# Mutating a minibinder against a VCBS repeat-containing protein

The target is a VCBS repeat-containing protein from a Chitinophagales bacterium.

Target sequence: MKRLSLLFFFYLATVNTTFSQEIIKGLKNTVSLVQKSAKIPSIKNKDGSTIVLRYKESEGLMVTMGKNGKNSDFSGPFPNALMVQVGEMDIDKDGKLEILVGSRTSPESVEVEIYKKAEFEIFYKLWSTLTGFDSFEFTGDGHIKLYDTKGNFGLYTIMEDGKLNAM

Starting binder sequence: MITVDEFLAEVEREFARRGERPTFKPLNPSAEARGRQVLVEFRARGVEFIIVFGASFEDASPEEVRRRIDVAWNIAERRARR

Backbone model:
């Protein structure tokens, strides 16, 4: 009998008691990374750009955009985050994907950054920052639900200036 | 459990302790929403973002309100250094 099943069970029990697995639901593409992981997950786009998550010793979790041999650490570092999730979605239906970066420092401490892609490919503008919720969901019809840990939620749209309007 | 007015007052006290004033959005839940949420426009240190306080604030102590505001302040501090 392998000992792996005991360690796996202990790990799952720990995860289940601290926080939800996903910060942002309903994204087209998404990857995530836990603190101190050696993995380097990425999102590869049709235009040749990549979004890379990596853990940098002494700095924490970092999000990097790369294209045409150029890189930009556009989000992070997140030295105290237990997990970071990055993904893409056309939030305002303009045909361009926004980038969402979610970071979690505790079950009730989540930050979501939303970036709009600049006209020139490796620069993104921070469009919105949101905190004070457990998880973020796109409904598929351009709306946003922000959940607390008890499953209560508000329903919102994002305005042109990056602020939320309650529906 | 605290009332919405008591919660807003505690948020104002915590912001005032830090030399700032919050801006509250109207508390009007949508037909599809579950529970109540308060949106606070945070503005300090050249940073602006939205703090969402969900229905769980109704069970919060003053210490929990301070903790949530501390989280927002730490975000602002990090961004100001970038």
């Amino acid at each position: 009998m392998k000992r792996l099943s005991l360690l796996f069970f202990f790990y799952l029990a720990t995860v289940n008691t601290t926080f939800s697995q996903e910060i942002i639901k309903g994204l087209k593409n998404t990857v995530s990374l836990v603190q101190k992981s050696a993995k380097i997950p990425s999102i590869k786009n049709k235009d040749g750009s990549t979004i890379v998550l990596r853990y940098k010793e002494s700095e924490g979790l970092m999000v990097t955009m790369g294209k045409n041999g150029k890189n930009s650490d556009f989000s992070g570092p997140f030295p105290n985050a237990l997990m970071v999730q990055v993904g893409e979605m056309d939030i305002d239906k303009d045909g361009k994907l926004e980038i969402l970066v979610g970071s979690r420092t505790s079950p009730e401490s989540v930050e979501v950054e939303i970036y709009k892609k600049a006209e020139f490919e490796i620069f993104y503008k921070l469009w919105s920052t949101l905190t004070g919720f457990d998880s973020f969901e796109f409904t598929g019809d351009g709306h946003i639900k922000l959940y607390d840990t008890k499953g209560n939620f508000g329903l919102y749209t994002i305005m042109e200036d990056g602020k939320l309007n309650a529906m | 459990m605290i009332t919405v007015d008591e919660f807003l007052a505690e948020v104002e006290r915590e912001f005032a302790r830090r030399g700032e004033r919050p801006t509250f959005k109207p508390l009007n839940p949508s037909a599809e929403a579950r529970g109540r949420q308060v949106l606070v426009e945070f503005r300090a240190r050249g940073v602006e973002f939205i703090i969402v306080f969900g229905a769980s604030f109704e069970d919060a102590s003053p210490e929990e309100v301070r903790r949530r505001i501390d989280v927002a302040w730490n975000i602002a501090e990090r961004r100001a250094r970038r």

All structures and binding effects here are computed predictions, not experimental measurements.

## Round 1

Problem: Does K25P+R43M in the binder weaken its interaction with the target?

Solution: Yes, the predicted interaction weakens, so the starting design remains the baseline. K25, in the binder's first strand, only grazes target L164, and P25 has no lasting contact. Position 43, in the second strand, has none before or after. The binder nevertheless adopts a different pose. Proline lacks a backbone NH and may disturb the sheet, but its effect cannot be separated from that of R43M.

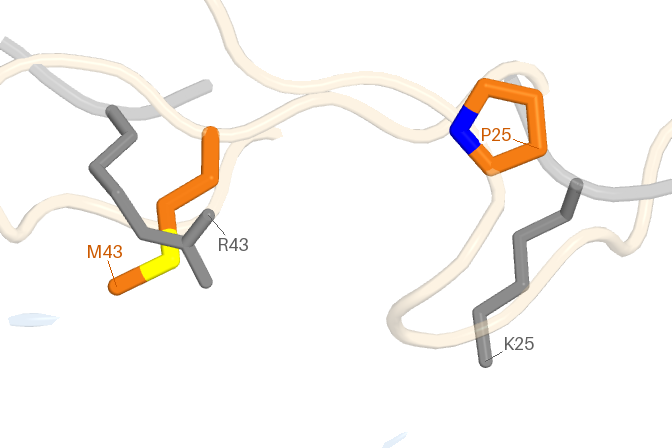
K25P+R43M, with the old binder laid onto the new pose, old side chains gray and new ones orange; target residues, otherwise blue, are too distant to be drawn. Throughout, dashed lines are the polar contacts of just the one model drawn; only those that persist from model to model count as bonds in the text.

## Round 2

Problem: Indicate whether L39G+E64D raises, lowers or preserves binding.

Solution: It lowers predicted binding, and the baseline stays. L39, in the second strand, rests against target Y156 and L164, and glycine gives up that hydrophobic contact. Position 64 has no steady partner either way, while binder R82 gains a hydrogen bond to target Y115. Uncovering the hydrophobic patch is a plausible cost, though E64D may contribute.

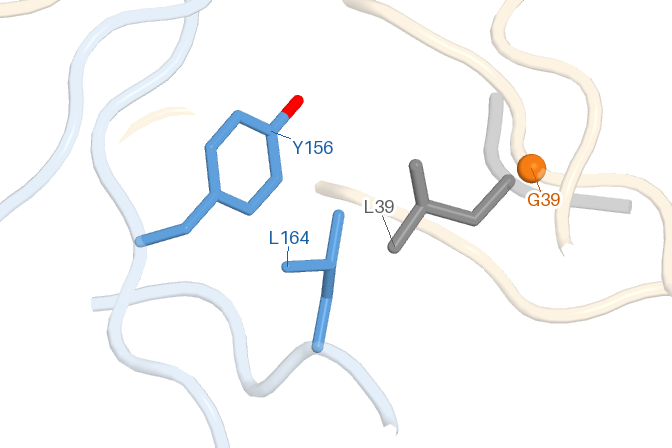
L39G beside target Y156 and L164.

## Round 3

Problem: Say whether K25Y+A55V hurts or helps binding.

Solution: Neither, in the prediction, so the pair is dropped. Y25 lies against target K163 and L164, while V55 loses alanine's faint touch on target D148 and N152. Binder N28 and R78 also gain contacts. A longer list of contacts need not mean a better design.

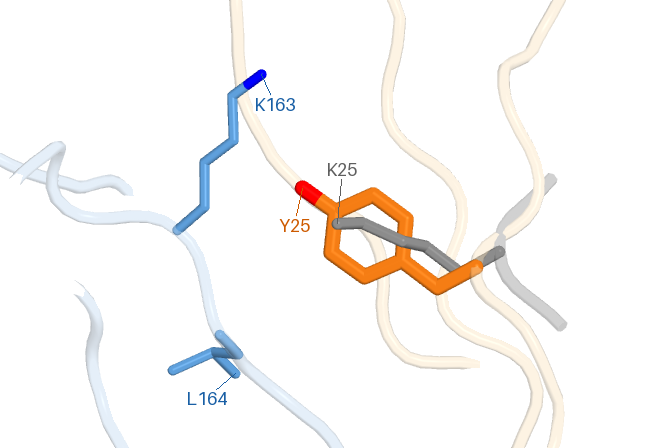
K25Y beside target K163 and L164.

## Round 4

Problem: May I ask whether A33L is bad news for binding?

Solution: Yes, the prediction is bad news, and alanine stays. A33, in the binder's second helix, sits just within reach of target F153 and G154. With leucine, the binder cannot be placed reliably. The larger side chain may not fit, but there are no dependable new contacts to confirm that.

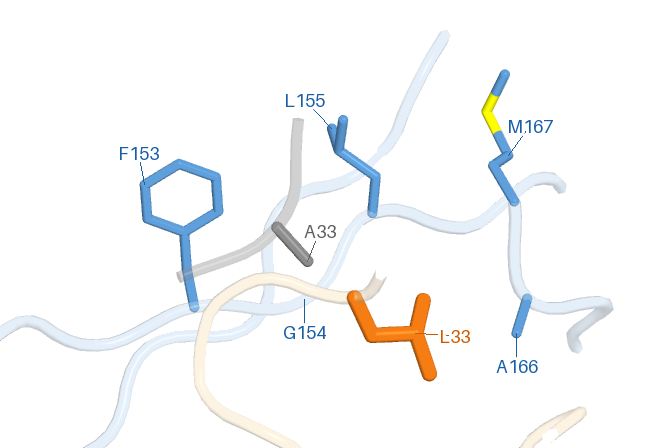
A33L with target F153, G154, L155, A166 and M167.

## Round 5

Problem: Can I order S56N+D59E without worrying about losing binding?

Solution: Yes, binding is expected to improve, and this becomes the baseline. Both positions lie in the binder's third helix and start without steady target contacts. Afterwards N56 brushes target K150, and E59 still has no regular partner. Longer polar side chains may suit the lysine's surroundings, but so little contact does not explain the gain.

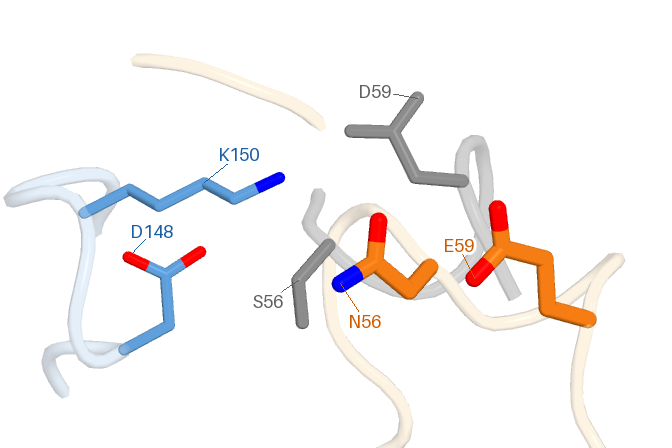
S56N+D59E near target D148 and K150.

## Round 6

Problem: Summarise the binding consequence of I50Q.

Solution: Greatly enhanced predicted binding, and a new baseline. Position 50 is in the binder's third strand, whose backbone pairs with target T129 and T131. Glutamine keeps that pairing and isoleucine's contacts with target L130, K163 and L164, and adds a hydrogen bond to the L164 backbone. Its polar tip probably satisfies a group that isoleucine can only cover.

The pose also shifts, which may contribute. Binder S30 and A31 form hydrogen bonds to the target backbone at L155 and M167, while binder E41 and R43 lose theirs to target L164 and D161.

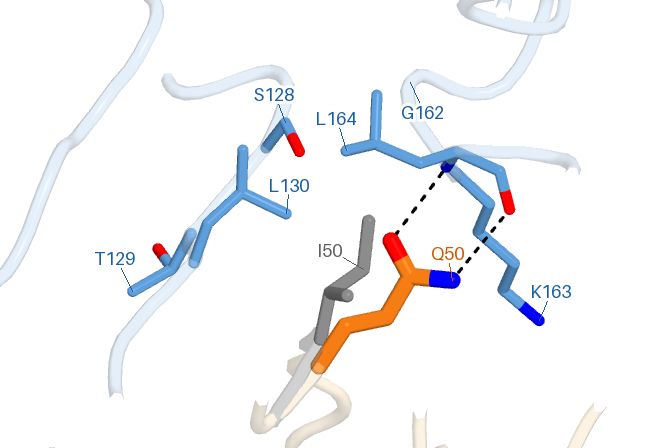
I50Q among target S128, T129, L130, G162, K163 and L164.

## Round 7

Problem: Does R68N weaken the interaction?

Solution: Yes, the modelled interaction weakens sharply, and the mutation is discarded. R68, in the fourth helix, lies against target G132 and hydrogen-bonds to its backbone. Asparagine holds no contact, perhaps because it is too small to reach. Binder N56 and E59 also lose the contacts they make with target K150 in this baseline, and new hydrogen bonds from binder Q50 evidently do not compensate.

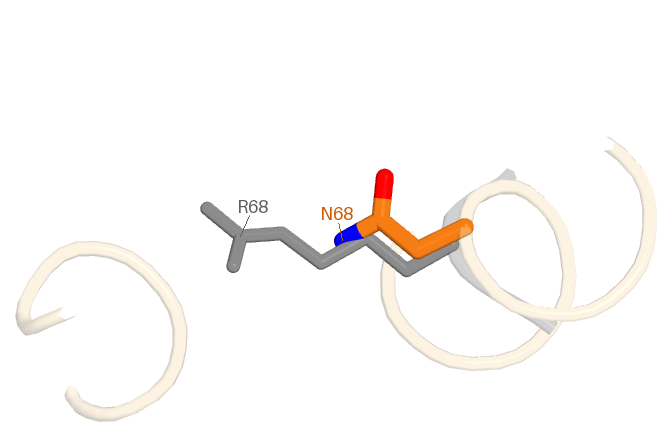
R68N, with the old binder laid onto the new pose and no target residue near enough to draw.

## Round 8

Problem: Indicate whether F57H+A76F raises, lowers or preserves binding.

Solution: It raises predicted binding, and both mutations join the baseline. Neither position, in the third and fourth helices respectively, contacts the target consistently before or after. Elsewhere, binder Q50 gains hydrogen bonds to target S128 and G162, while binder A31, E32 and R34 lose contacts. The same Q50 bonds appear with R68N, so the contacts offer no clear explanation.

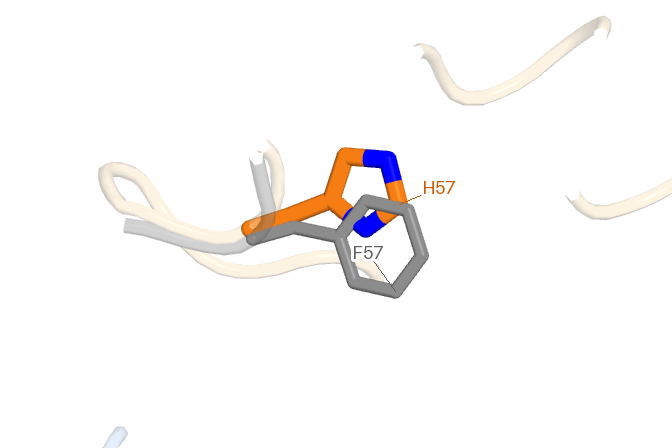
F57H, with the old binder laid onto the new pose and no target residue within drawing range.

## Round 9

Problem: Say whether P26I+R68H hurts or helps binding.

Solution: It helps predicted binding, and the pair is carried forward. In this baseline R68 only skims target E108 and G132, so there may be less to lose than in round 7. H68 lightly touches target E108 and S109. Binder N56 gains hydrogen bonds to the target backbone at E108 and G132, and binder E48 forms a salt bridge with target K163. Position 26 stays out of contact, though replacing proline may steady the first strand. Neither mutation can take the credit alone.

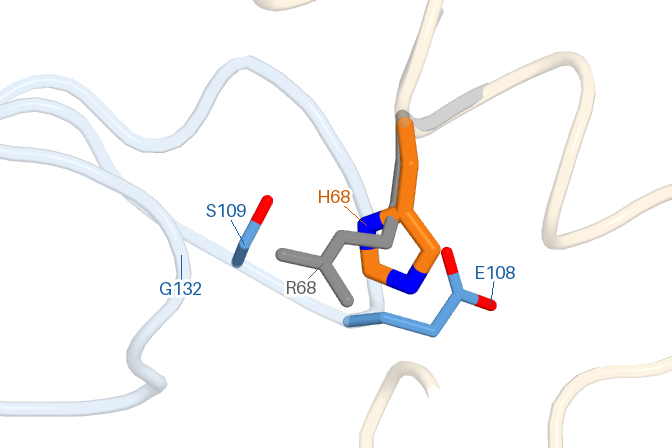
R68H near target E108, S109 and G132.

## Round 10

Problem: Would you tell me whether Q50E is bad news for binding?

Solution: No, it is predicted to be neither good nor bad, so Q50 stays. Modelled glutamate keeps the strand pairing with target T129 and T131, the contacts with L130 and K163, and the hydrogen bond to the L164 backbone. Shape and a polar tip seem to matter more here than charge.

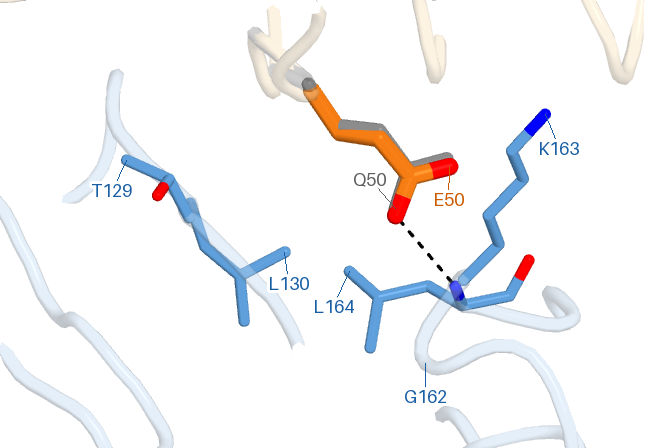
Q50E among target T129, L130, G162, K163 and L164.

## Round 11

Problem: Can I order R36E without fear of losing binding?

Solution: Yes, binding is expected to hold steady, and the baseline is unchanged. This binder loop position has no lasting target contact with either residue, which is probably why it tolerates a charge reversal.

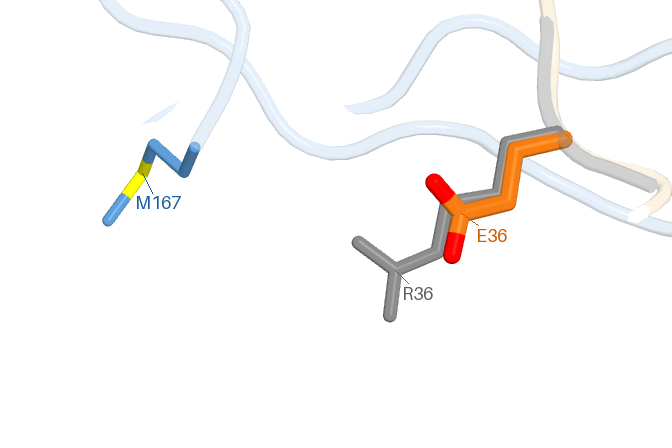
R36E with target M167.

## Round 12

Problem: Summarise the binding consequence of F42L+N56S.

Solution: Essentially unaltered predicted binding, so the pair is not kept. Position 42, in the second strand, does not engage the target. Binder N56 hydrogen-bonds to target E108, G132 and T149 and leans on D148, whereas serine scarcely reaches E108, G132 and T149. The asparagine's network may be worth less than it appears, unless F42L offsets its loss.

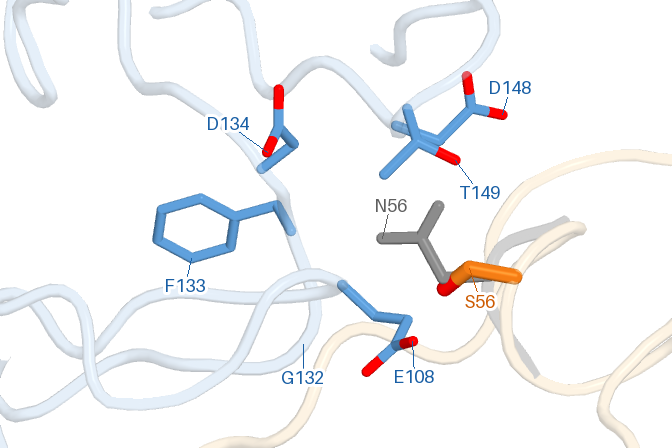
N56S with target E108, G132, F133, D134, D148 and T149.

## Round 13

Problem: Does N56Q+E59Q weaken the interaction?

Solution: No, the computed interaction is essentially unaffected, and the baseline stands. Q56 still carries an amide and still bonds to the target backbone at E108, G132 and T149. Q59 remains against target K150 but cannot form glutamate's salt bridge, which suggests that this charge pair is dispensable here.

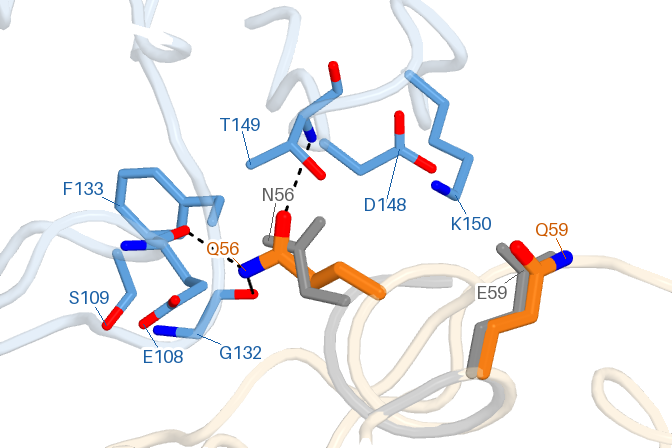
N56Q+E59Q with target residues including E108, G132, D148, T149 and K150.

## Round 14

Problem: Indicate whether L39W raises, lowers or preserves binding.

Solution: It lowers predicted binding, so leucine remains. Binder L39 now touches target L164, and tryptophan spreads across target Y156, L164, N165 and A166. The wider contact does not explain the drop, though the bulky ring may fit awkwardly. Together with round 2, this suggests a preference for a medium-sized hydrophobic side chain.

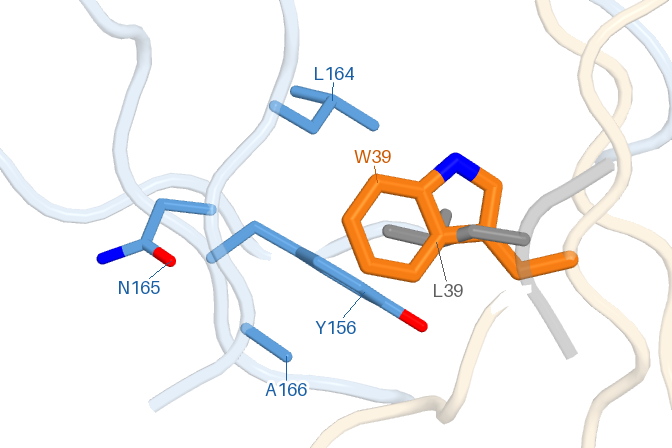
L39W against target Y156, L164, N165 and A166.

## Round 15

Problem: Say whether F49V+E64D hurts or helps binding.

Solution: It hurts predicted binding badly, and neither mutation is kept. F49, in the binder's pairing strand, covers target T129 and T131, but valine reaches only T129. E64, in the fourth helix, lies against target E108, and aspartate loses that contact. The salt bridge from binder E48 to target K163 also disappears. This round alone cannot divide the cost between the mutations.

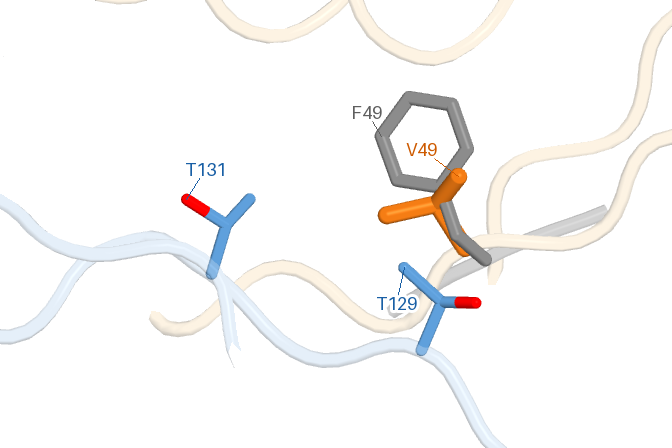
F49V beside target T129 and T131.

## Round 16

Problem: If you don't mind my asking, is F49W bad news for binding?

Solution: Yes, it is bad news in the prediction, and F49 stays. Like valine, tryptophan keeps contact with target T129 and loses T131. Since a smaller and a larger side chain both miss the same threonine, phenylalanine's shape seems to count for more than hydrophobicity alone.

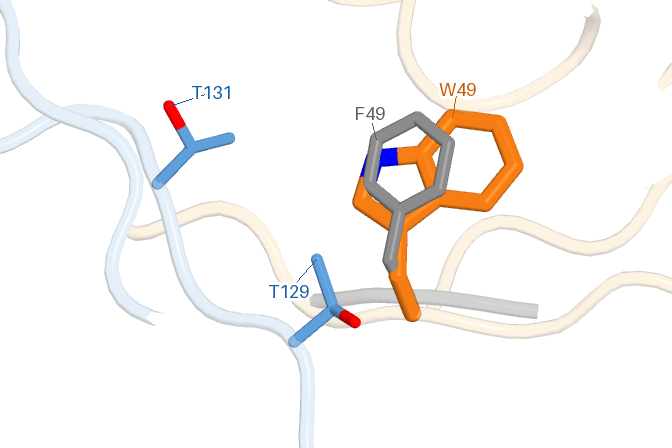
F49W beside target T129 and T131.

## Round 17

Problem: Can I order E64D by itself without worrying about binding?

Solution: No, binding is predicted to drop, so the baseline keeps E64. Both acids sit close to the like charge of target E108, but only glutamate settles against that residue. Shortening the side chain appears to remove useful contact while leaving the repulsion. The drop is smaller than in round 15, which suggests that F49V adds its own cost there.

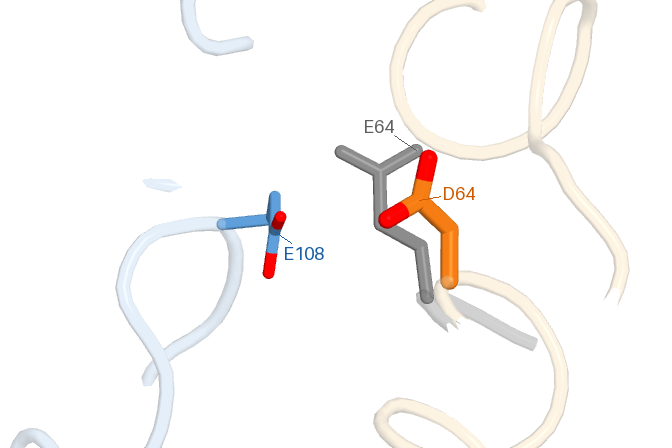
E64D beside target E108.

## Round 18

Problem: Summarise the binding consequence of R36M+R79F.

Solution: About the same predicted binding, and the baseline holds. Loop position 36 again has no steady partner. R79, in the fourth helix, touches target L126 and hydrogen-bonds to target T129. Phenylalanine keeps L126 and exchanges the hydrogen bond for contact with target E113, apparently an even trade.

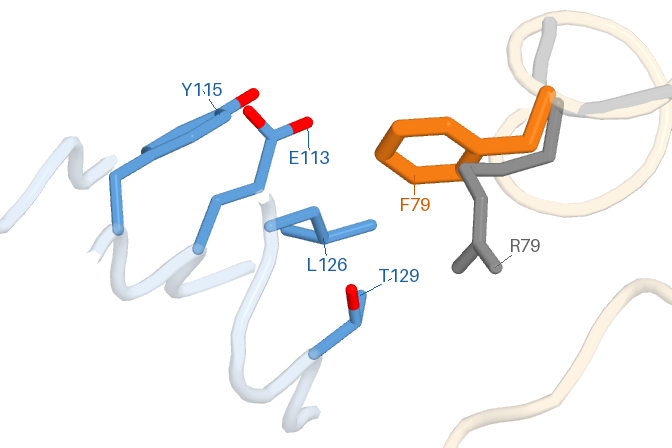
R79F with target E113, Y115, L126 and T129.

## What the target wants from a binder

The best design is the baseline from round 9, carrying P26I+I50Q+S56N+F57H+D59E+R68H+A76F. It is predicted to bind far better than the start, with a confidently modelled interface.

Final binder sequence: MITVDEFLAEVEREFARRGERPTFKILNPSAEARGRQVLVEFRARGVEFQIVFGANHEEASPEEVRRHIDVAWNIFERRARR

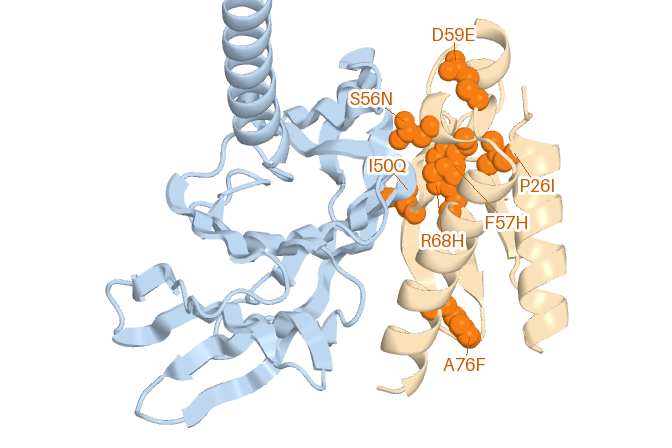
The whole final complex, with the target pale blue, the binder pale orange and side chains that differ from the start as orange spheres.

The predictions favor a binder strand that pairs, through positions 50 and 52, with the target backbone at T129 and T131. Position 50 does best with a polar side chain that reaches the backbone of target L164: glutamine gives the clearest single gain, and glutamate does about as well. Nearby, the favored fits are phenylalanine at binder position 49, across the target's threonines, and leucine at 39, against target L164.

Around this core, binder E41 and E48 pair with target K163, binder R67 with target E108, and binder R78 with target E111 and E113, while binder Q37 hydrogen-bonds to target L146, G154 and Y156. None of these binder residues is tested by mutation. Binder position 64 favors glutamate over aspartate, whereas 36, 56, 59 and 79 appear more forgiving.

The predictions argue against leucine at binder position 33, tryptophan at 39 or 49, and asparagine at 68, although histidine at 68 is accepted alongside P26I. Proline at 25, glycine at 39 and valine at 49 also look unfavorable, but each is seen only in a pair. Overall, the predictions favor side chains of well-matched size and shape over those that merely add contacts.